User: The target is a thioredoxin family protein from Bacillaceae: MVKEISQTDISKLQTSSKKSVVFFYTPLCGTCKLASQMLKITDEALGAESIELFECNLNLHPEMAVQWEIESVPCLLFISGGKVREKLYSFRSVDYIFEKLQVFFTVK
The starting minibinder is: SEKFIKELANFSREELEELLELIKEYMDTIIDFIDSDDGDDISEEDIEEFEADMAIIALFLLLIQRLLKN

In silico complex, binder last:
Amino acid sequence: MVKEISQTDISKLQTSSKKSVVFFYTPLCGTCKLASQMLKITDEALGAESIELFECNLNLHPEMAVQWEIESVPCLLFISGGKVREKLYSFRSVDYIFEKLQVFFTVK
Amino acid sequence: SEKFIKELANFSREELEELLELIKEYMDTIIDFIDSDDGDDISEEDIEEFEADMAIIALFLLLIQRLLKN
């Protein structure tokens, strides 16, 4: 299941060597609801117990938009070693997001 | 989508049922957005992408339903 990001999780993003993916949204964003549902489908399809997949409400964490240069929501941010590896604003399809996540978490 | 289909072969009944419900909810939300007349931030390009995705995901829905009936 996609986890709402905690302050502890935010701190770890900068220092952790692990791969993480963060979904940025706001509560009154219609396309964010669809993107969230796409993400839940792909997380379930991946058997996602080993992947770190977070969601982040930018109304609660506006500093994250500045830090990671998030220009709009919805946004899917791929992070490894404290660095942005990919930033997606177009979710396209469930199959597209599934492939993106699978490649990111399975490639060394 | 072949990778998505391959993953389904290893799913338990419970995993298939949960995935079925998630897909149904997603399709329902797309239908609501297509019918919506409000000033949401949904672009015409986004609508077209969601409609195309619905056609594809409906095939996955049918496949999952067949797997559950076995």

Expert: All structures and outcomes here come from a prediction model, so real binding may differ.

User: What does T29S do in the binder?

Expert: It gives a predicted gain and becomes the running best. Thr29 lies against the target's Lys33, Leu34 and Gln37, hydrogen bonding to the last. Serine keeps only that bond, while the binder's Phe33 reaches target Thr31. Dropping the methyl group may let the helix settle more comfortably.

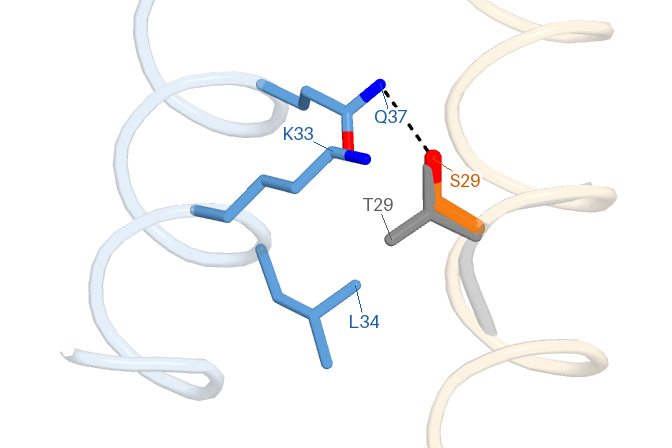
T29S beside target Lys33, Leu34 and Gln37, with the old side chain gray, the new one orange and the target's residues blue. Only one of the repeated predictions is pictured each time, with dashes for its possible hydrogen bonds; some don't hold up in repeat predictions, and the text doesn't count them.

User: And L22K, on the same helix?

Expert: This mutant is far inferior by the score. Leu22 nestles among target Lys40, Ile41 and Glu44, and with lysine the model cannot place the binder reliably. A positive charge probably suits neither the greasy Ile41 nor the neighboring Lys40.

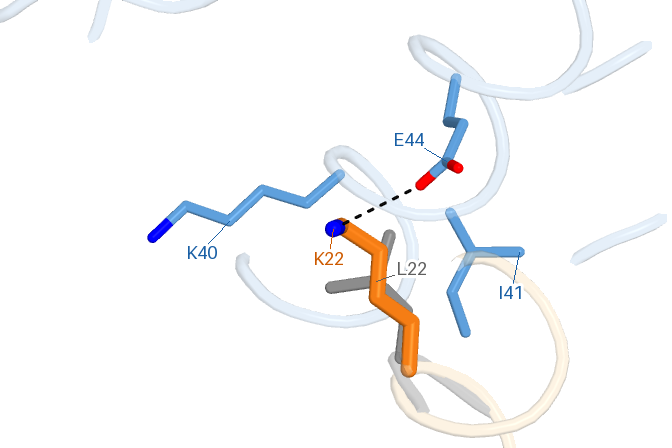
L22K with target Lys40, Ile41 and Glu44.

User: How does F11H fare?

Expert: It is computed to be favorable and is carried forward. In this loop, Phe11 rests on target Glu44 and Ala45. Histidine stays on Ala45 and hydrogen bonds to its backbone, and a like-charge approach between binder Glu18 and Glu44 disappears. A less bulky residue may fit better here.

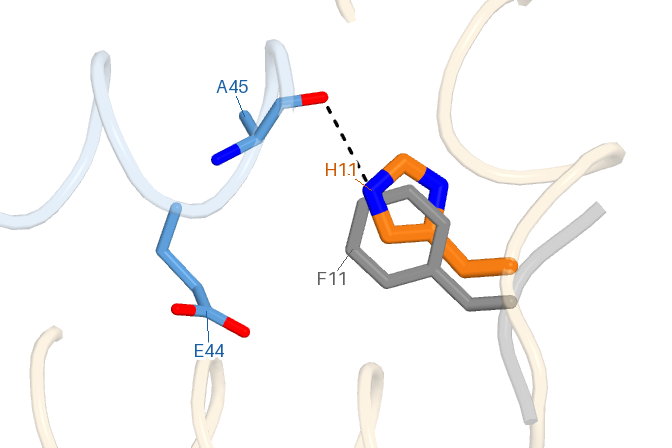
F11H with target Glu44 and Ala45.

User: What about Q65D?

Expert: The result is a predicted loss, so Gln65 stays. Neither residue makes lasting contact with the target, so the interface offers no explanation. Aspartate is a poor helix former and might unsettle the binder's fourth helix.

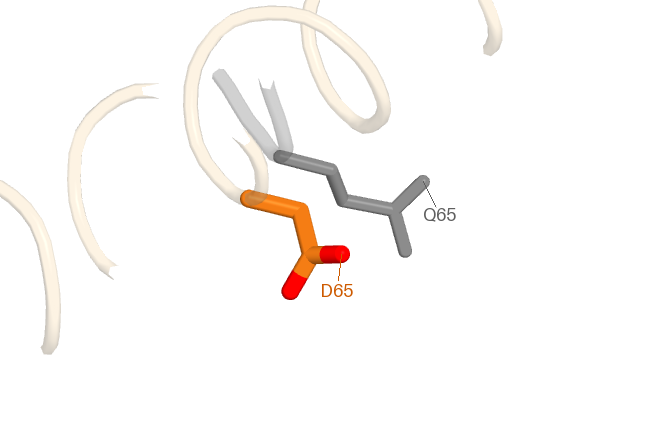
Q65D, with no target residue near enough to draw.

User: Suppose E15D, L22N and I23A are combined.

Expert: They bring a large predicted loss, leaving the binding position uncertain. Glu15 only grazes target Glu44, but Leu22 and Ile23 both cover target Ile41. Stripping that hydrophobic cover is a plausible cause, though the mutations cannot be separated.

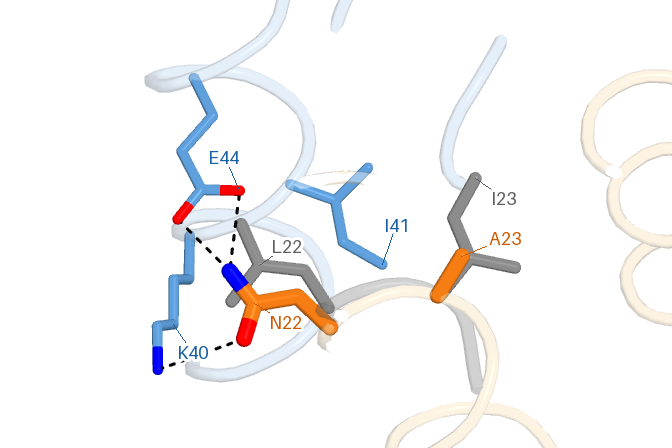
L22N and I23A with target Lys40, Ile41 and Glu44.

User: What happens with E18R?

Expert: The score is essentially unchanged, and Glu18 stays. Like glutamate, arginine leans on target Glu44, and it adds a salt bridge. Such a pair may earn little if water competes for both charges.

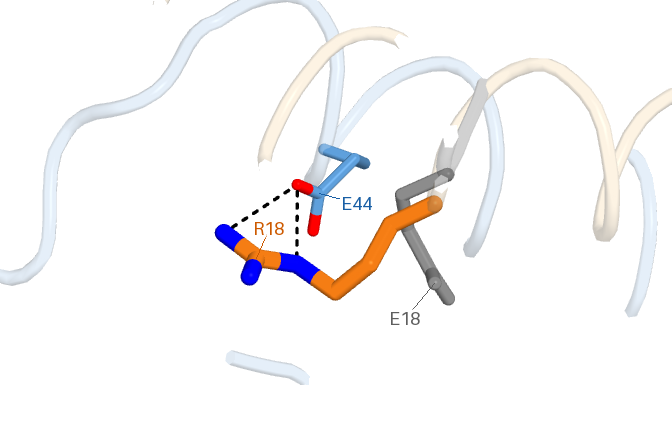
E18R with target Glu44.

User: And E15L, E18L and D46E together?

Expert: That mutant is computed to be strongly unfavorable, with no dependable placement on the target. Beforehand, Glu15 brushes target Glu44, Glu18 rests against it, and Asp46 skims target Thr31. Two leucines may be ill suited to the charged surroundings of Glu44, but no single mutation can be blamed.

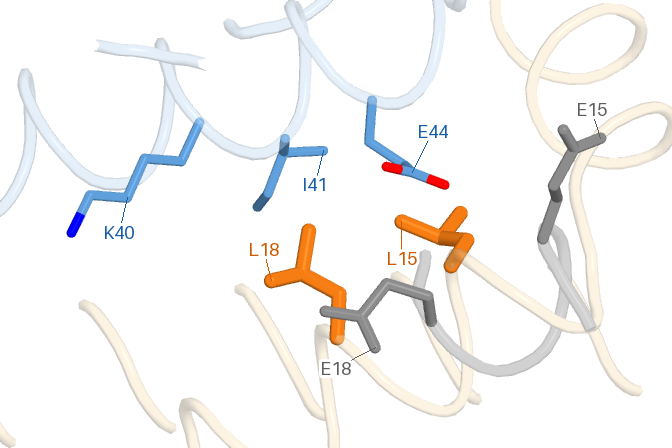
E18L and E15L with target Lys40, Ile41 and Glu44.

User: What does E25Q change?

Expert: It is about level by the score and is not kept. Glu25 has only slight contact with target Gln37, while Gln25 makes a hydrogen bond to it involving the backbone. The charge here seems to matter little.

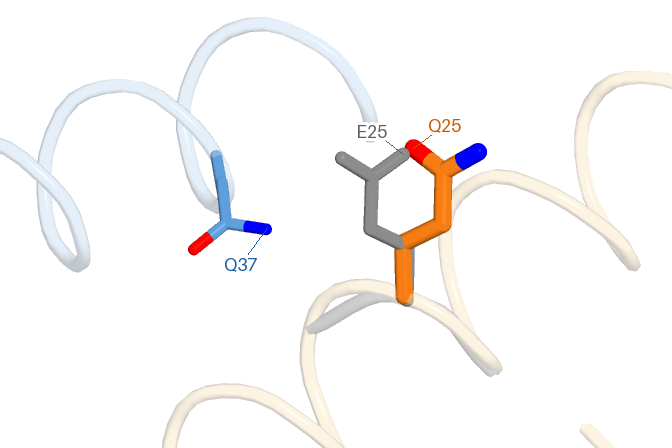
E25Q with target Gln37.

User: How about L19P?

Expert: A large predicted loss follows. Leu19 sits against target Ile41, Glu44 and Ala45, and with proline no convincing complex emerges. Proline lacks both leucine's reach and the backbone hydrogen a helix needs, so it probably harms contact and fold alike.

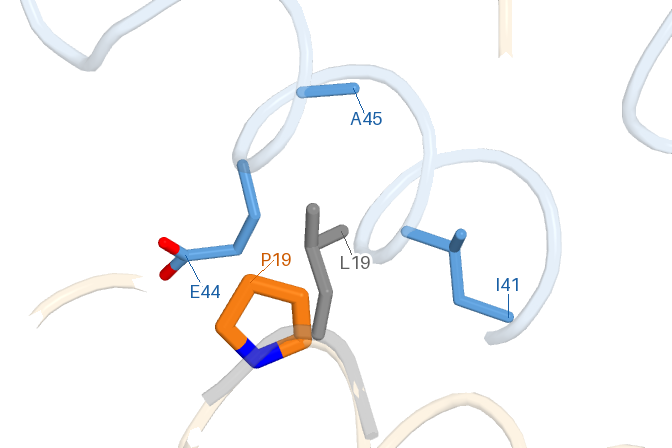
L19P with target Ile41, Glu44 and Ala45.

User: What comes of S1R with L22V?

Expert: The pair is inferior by the score. Arg1 preserves the backbone hydrogen bond that Ser1 makes with target Asp95. The shorter Val22 still meets target Lys40 and Ile41 but not Glu44. Binder Glu25 gains a salt bridge to Lys40, yet Glu18 and Asp53 now approach like charges on the target. Valine may underfill the site, though its effect is not isolated.

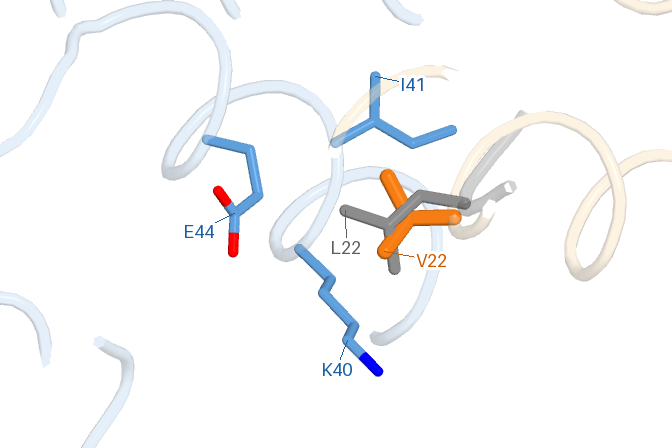
L22V with target Lys40, Ile41 and Glu44.

User: And F4Y, E18H and Y26F?

Expert: Together they are computed to be highly unfavorable. Phe4 spans target Ile41, Ala45 and Phe98, whereas Tyr4 keeps Phe98 but leaves the other two to hydrogen bond with Asp95. His18 still meets target Glu44, and Phe26 retains the tyrosine's partners. Binder Ile57 loses target Val94. The new polar contacts may not repay the lost hydrophobic ones.

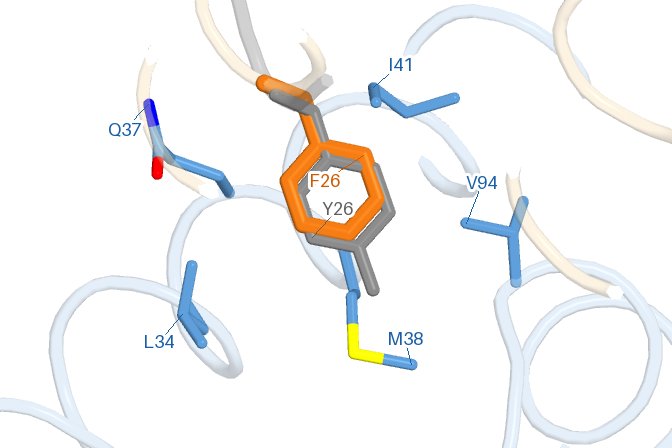
Y26F with target Leu34, Gln37, Met38, Ile41 and Val94.

User: What if F4Y is paired with L22D?

Expert: This is a predicted loss. Tyr4 again trades target Ile41 and Ala45 for Asp95. Asp22 forms a salt bridge with target Lys40, but gives up leucine's contact with Ile41 and lies near the similarly charged Glu44. Both mutations uncover Ile41, so either could be responsible.

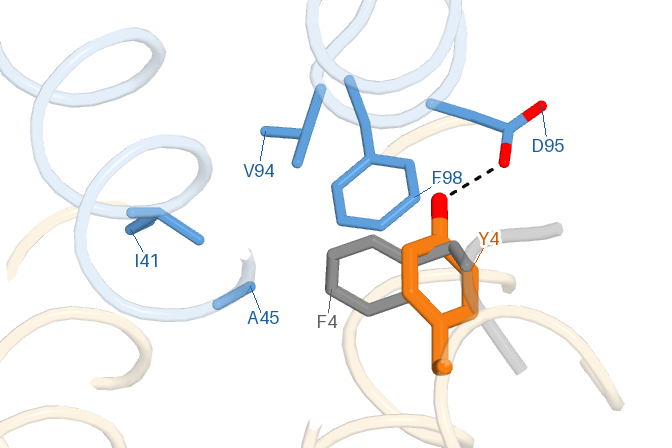
F4Y with target Ile41, Ala45, Val94, Asp95 and Phe98.

User: How does H11L compare?

Expert: It scores about the same, so His11 remains. Leucine keeps the contact with target Ala45 without the backbone hydrogen bond. That suggests the bond is dispensable, and histidine's advantage over phenylalanine may lie in size or shape.

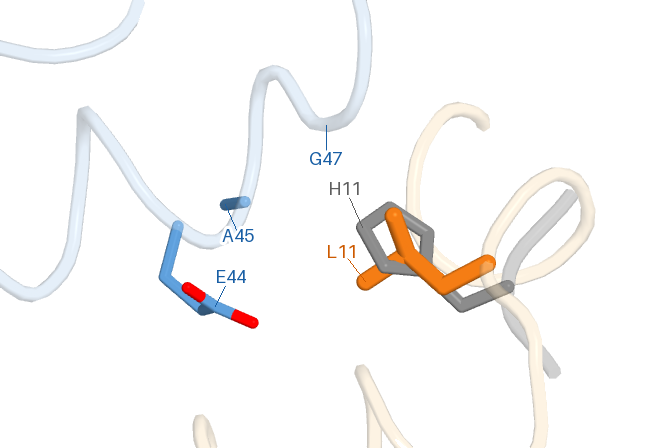
H11L with target Glu44, Ala45 and Gly47.

User: What about F4Y, E15R and S29V?

Expert: By the score, this mutant is far inferior. Tyr4 once more abandons target Ile41 and Ala45. Arg15 turns a faint contact with target Glu44 into a salt bridge and a backbone hydrogen bond. Val29 touches target Lys33 and Leu34 but cannot make serine's bond to Gln37, and binder Tyr26 loses Leu34. Tyr4 is a recurring suspect, although it never appears alone.

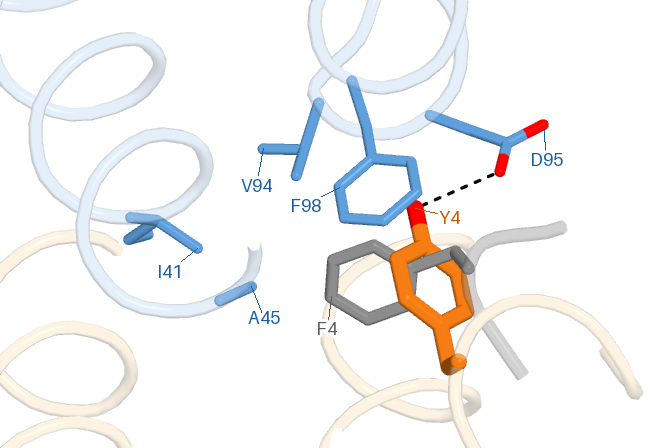
F4Y with target Ile41, Ala45, Val94, Asp95 and Phe98.

User: And H11L with E15Q and I56T?

Expert: The combination is superior by the score and becomes the running best. Leu11 holds target Ala45 without histidine's hydrogen bond, Gln15 just grazes target Glu44 and Gly47, and position 56 has no stable target contact before or after. Since H11L alone is neutral, the other mutations probably contribute. Removing a negative charge near Glu44 might help, but the contacts do not settle it.

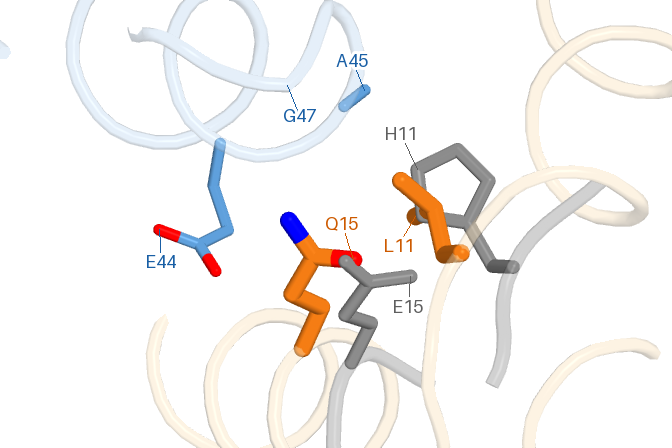
H11L and E15Q with target Glu44, Ala45 and Gly47.

User: What do E7A and D38E do?

Expert: They yield a predicted gain, and both are kept. Ala7 retains glutamate's contact with target Phe98 while removing a charge beside that ring. Asp38 has no steady partner, but the longer Glu38 hydrogen bonds to the backbone of target Gly30. Either could account for the gain.

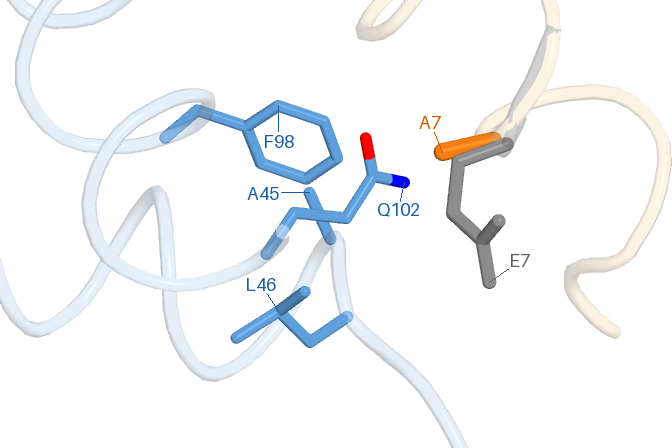
E7A with target Ala45, Leu46, Phe98 and Gln102.

User: Which design is best overall?

Expert: That mutant, which carries E7A, F11L, E15Q, T29S, D38E and I56T relative to the start. It is far superior to the start by the score, with a confidently predicted interface: SEKFIKALANLSREQLEELLELIKEYMDSIIDFIDSDEGDDISEEDIEEFEADMATIALFLLLIQRLLKN

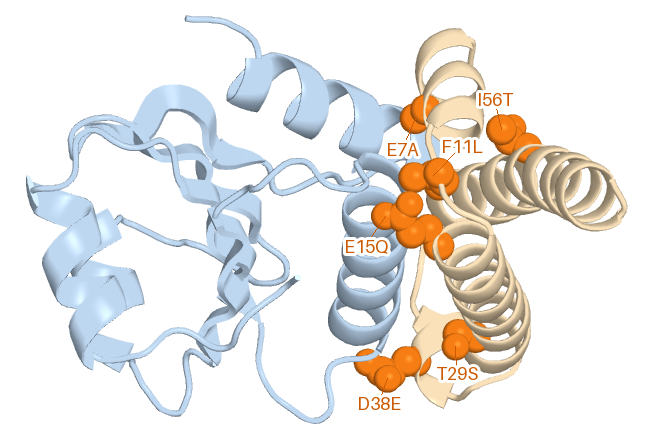
The final complex, with the target pale blue, the binder pale orange and side chains that differ from the start as orange spheres.

User: What does this target want from a binder?

Expert: The predictions favor hydrophobic cover over the target's Leu34, Ile41, Ala45, Val94 and Phe98. The binder supplies it through aromatic Phe4, Tyr26, Phe33 and Phe50 and aliphatic Leu19, Leu22, Ile23 and Ile57, though most of these are not tested individually.

Around that core, they favor a small serine at binder position 29 bonding to target Gln37, and histidine or leucine at 11 against target Ala45. Binder Asp53 and Glu38 bond to the target's backbone, and Lys3 pairs with target Glu99. Ala7, Gln15, Thr56 and Glu38 are supported only in combination.

They disfavor proline at binder position 19, aspartate at 65, and every mutant that replaces Leu22 or puts tyrosine at 4. No mutant that adds a salt bridge to target Lys40 or Glu44 comes out ahead, so such pairs look like poor substitutes for keeping Ile41 covered.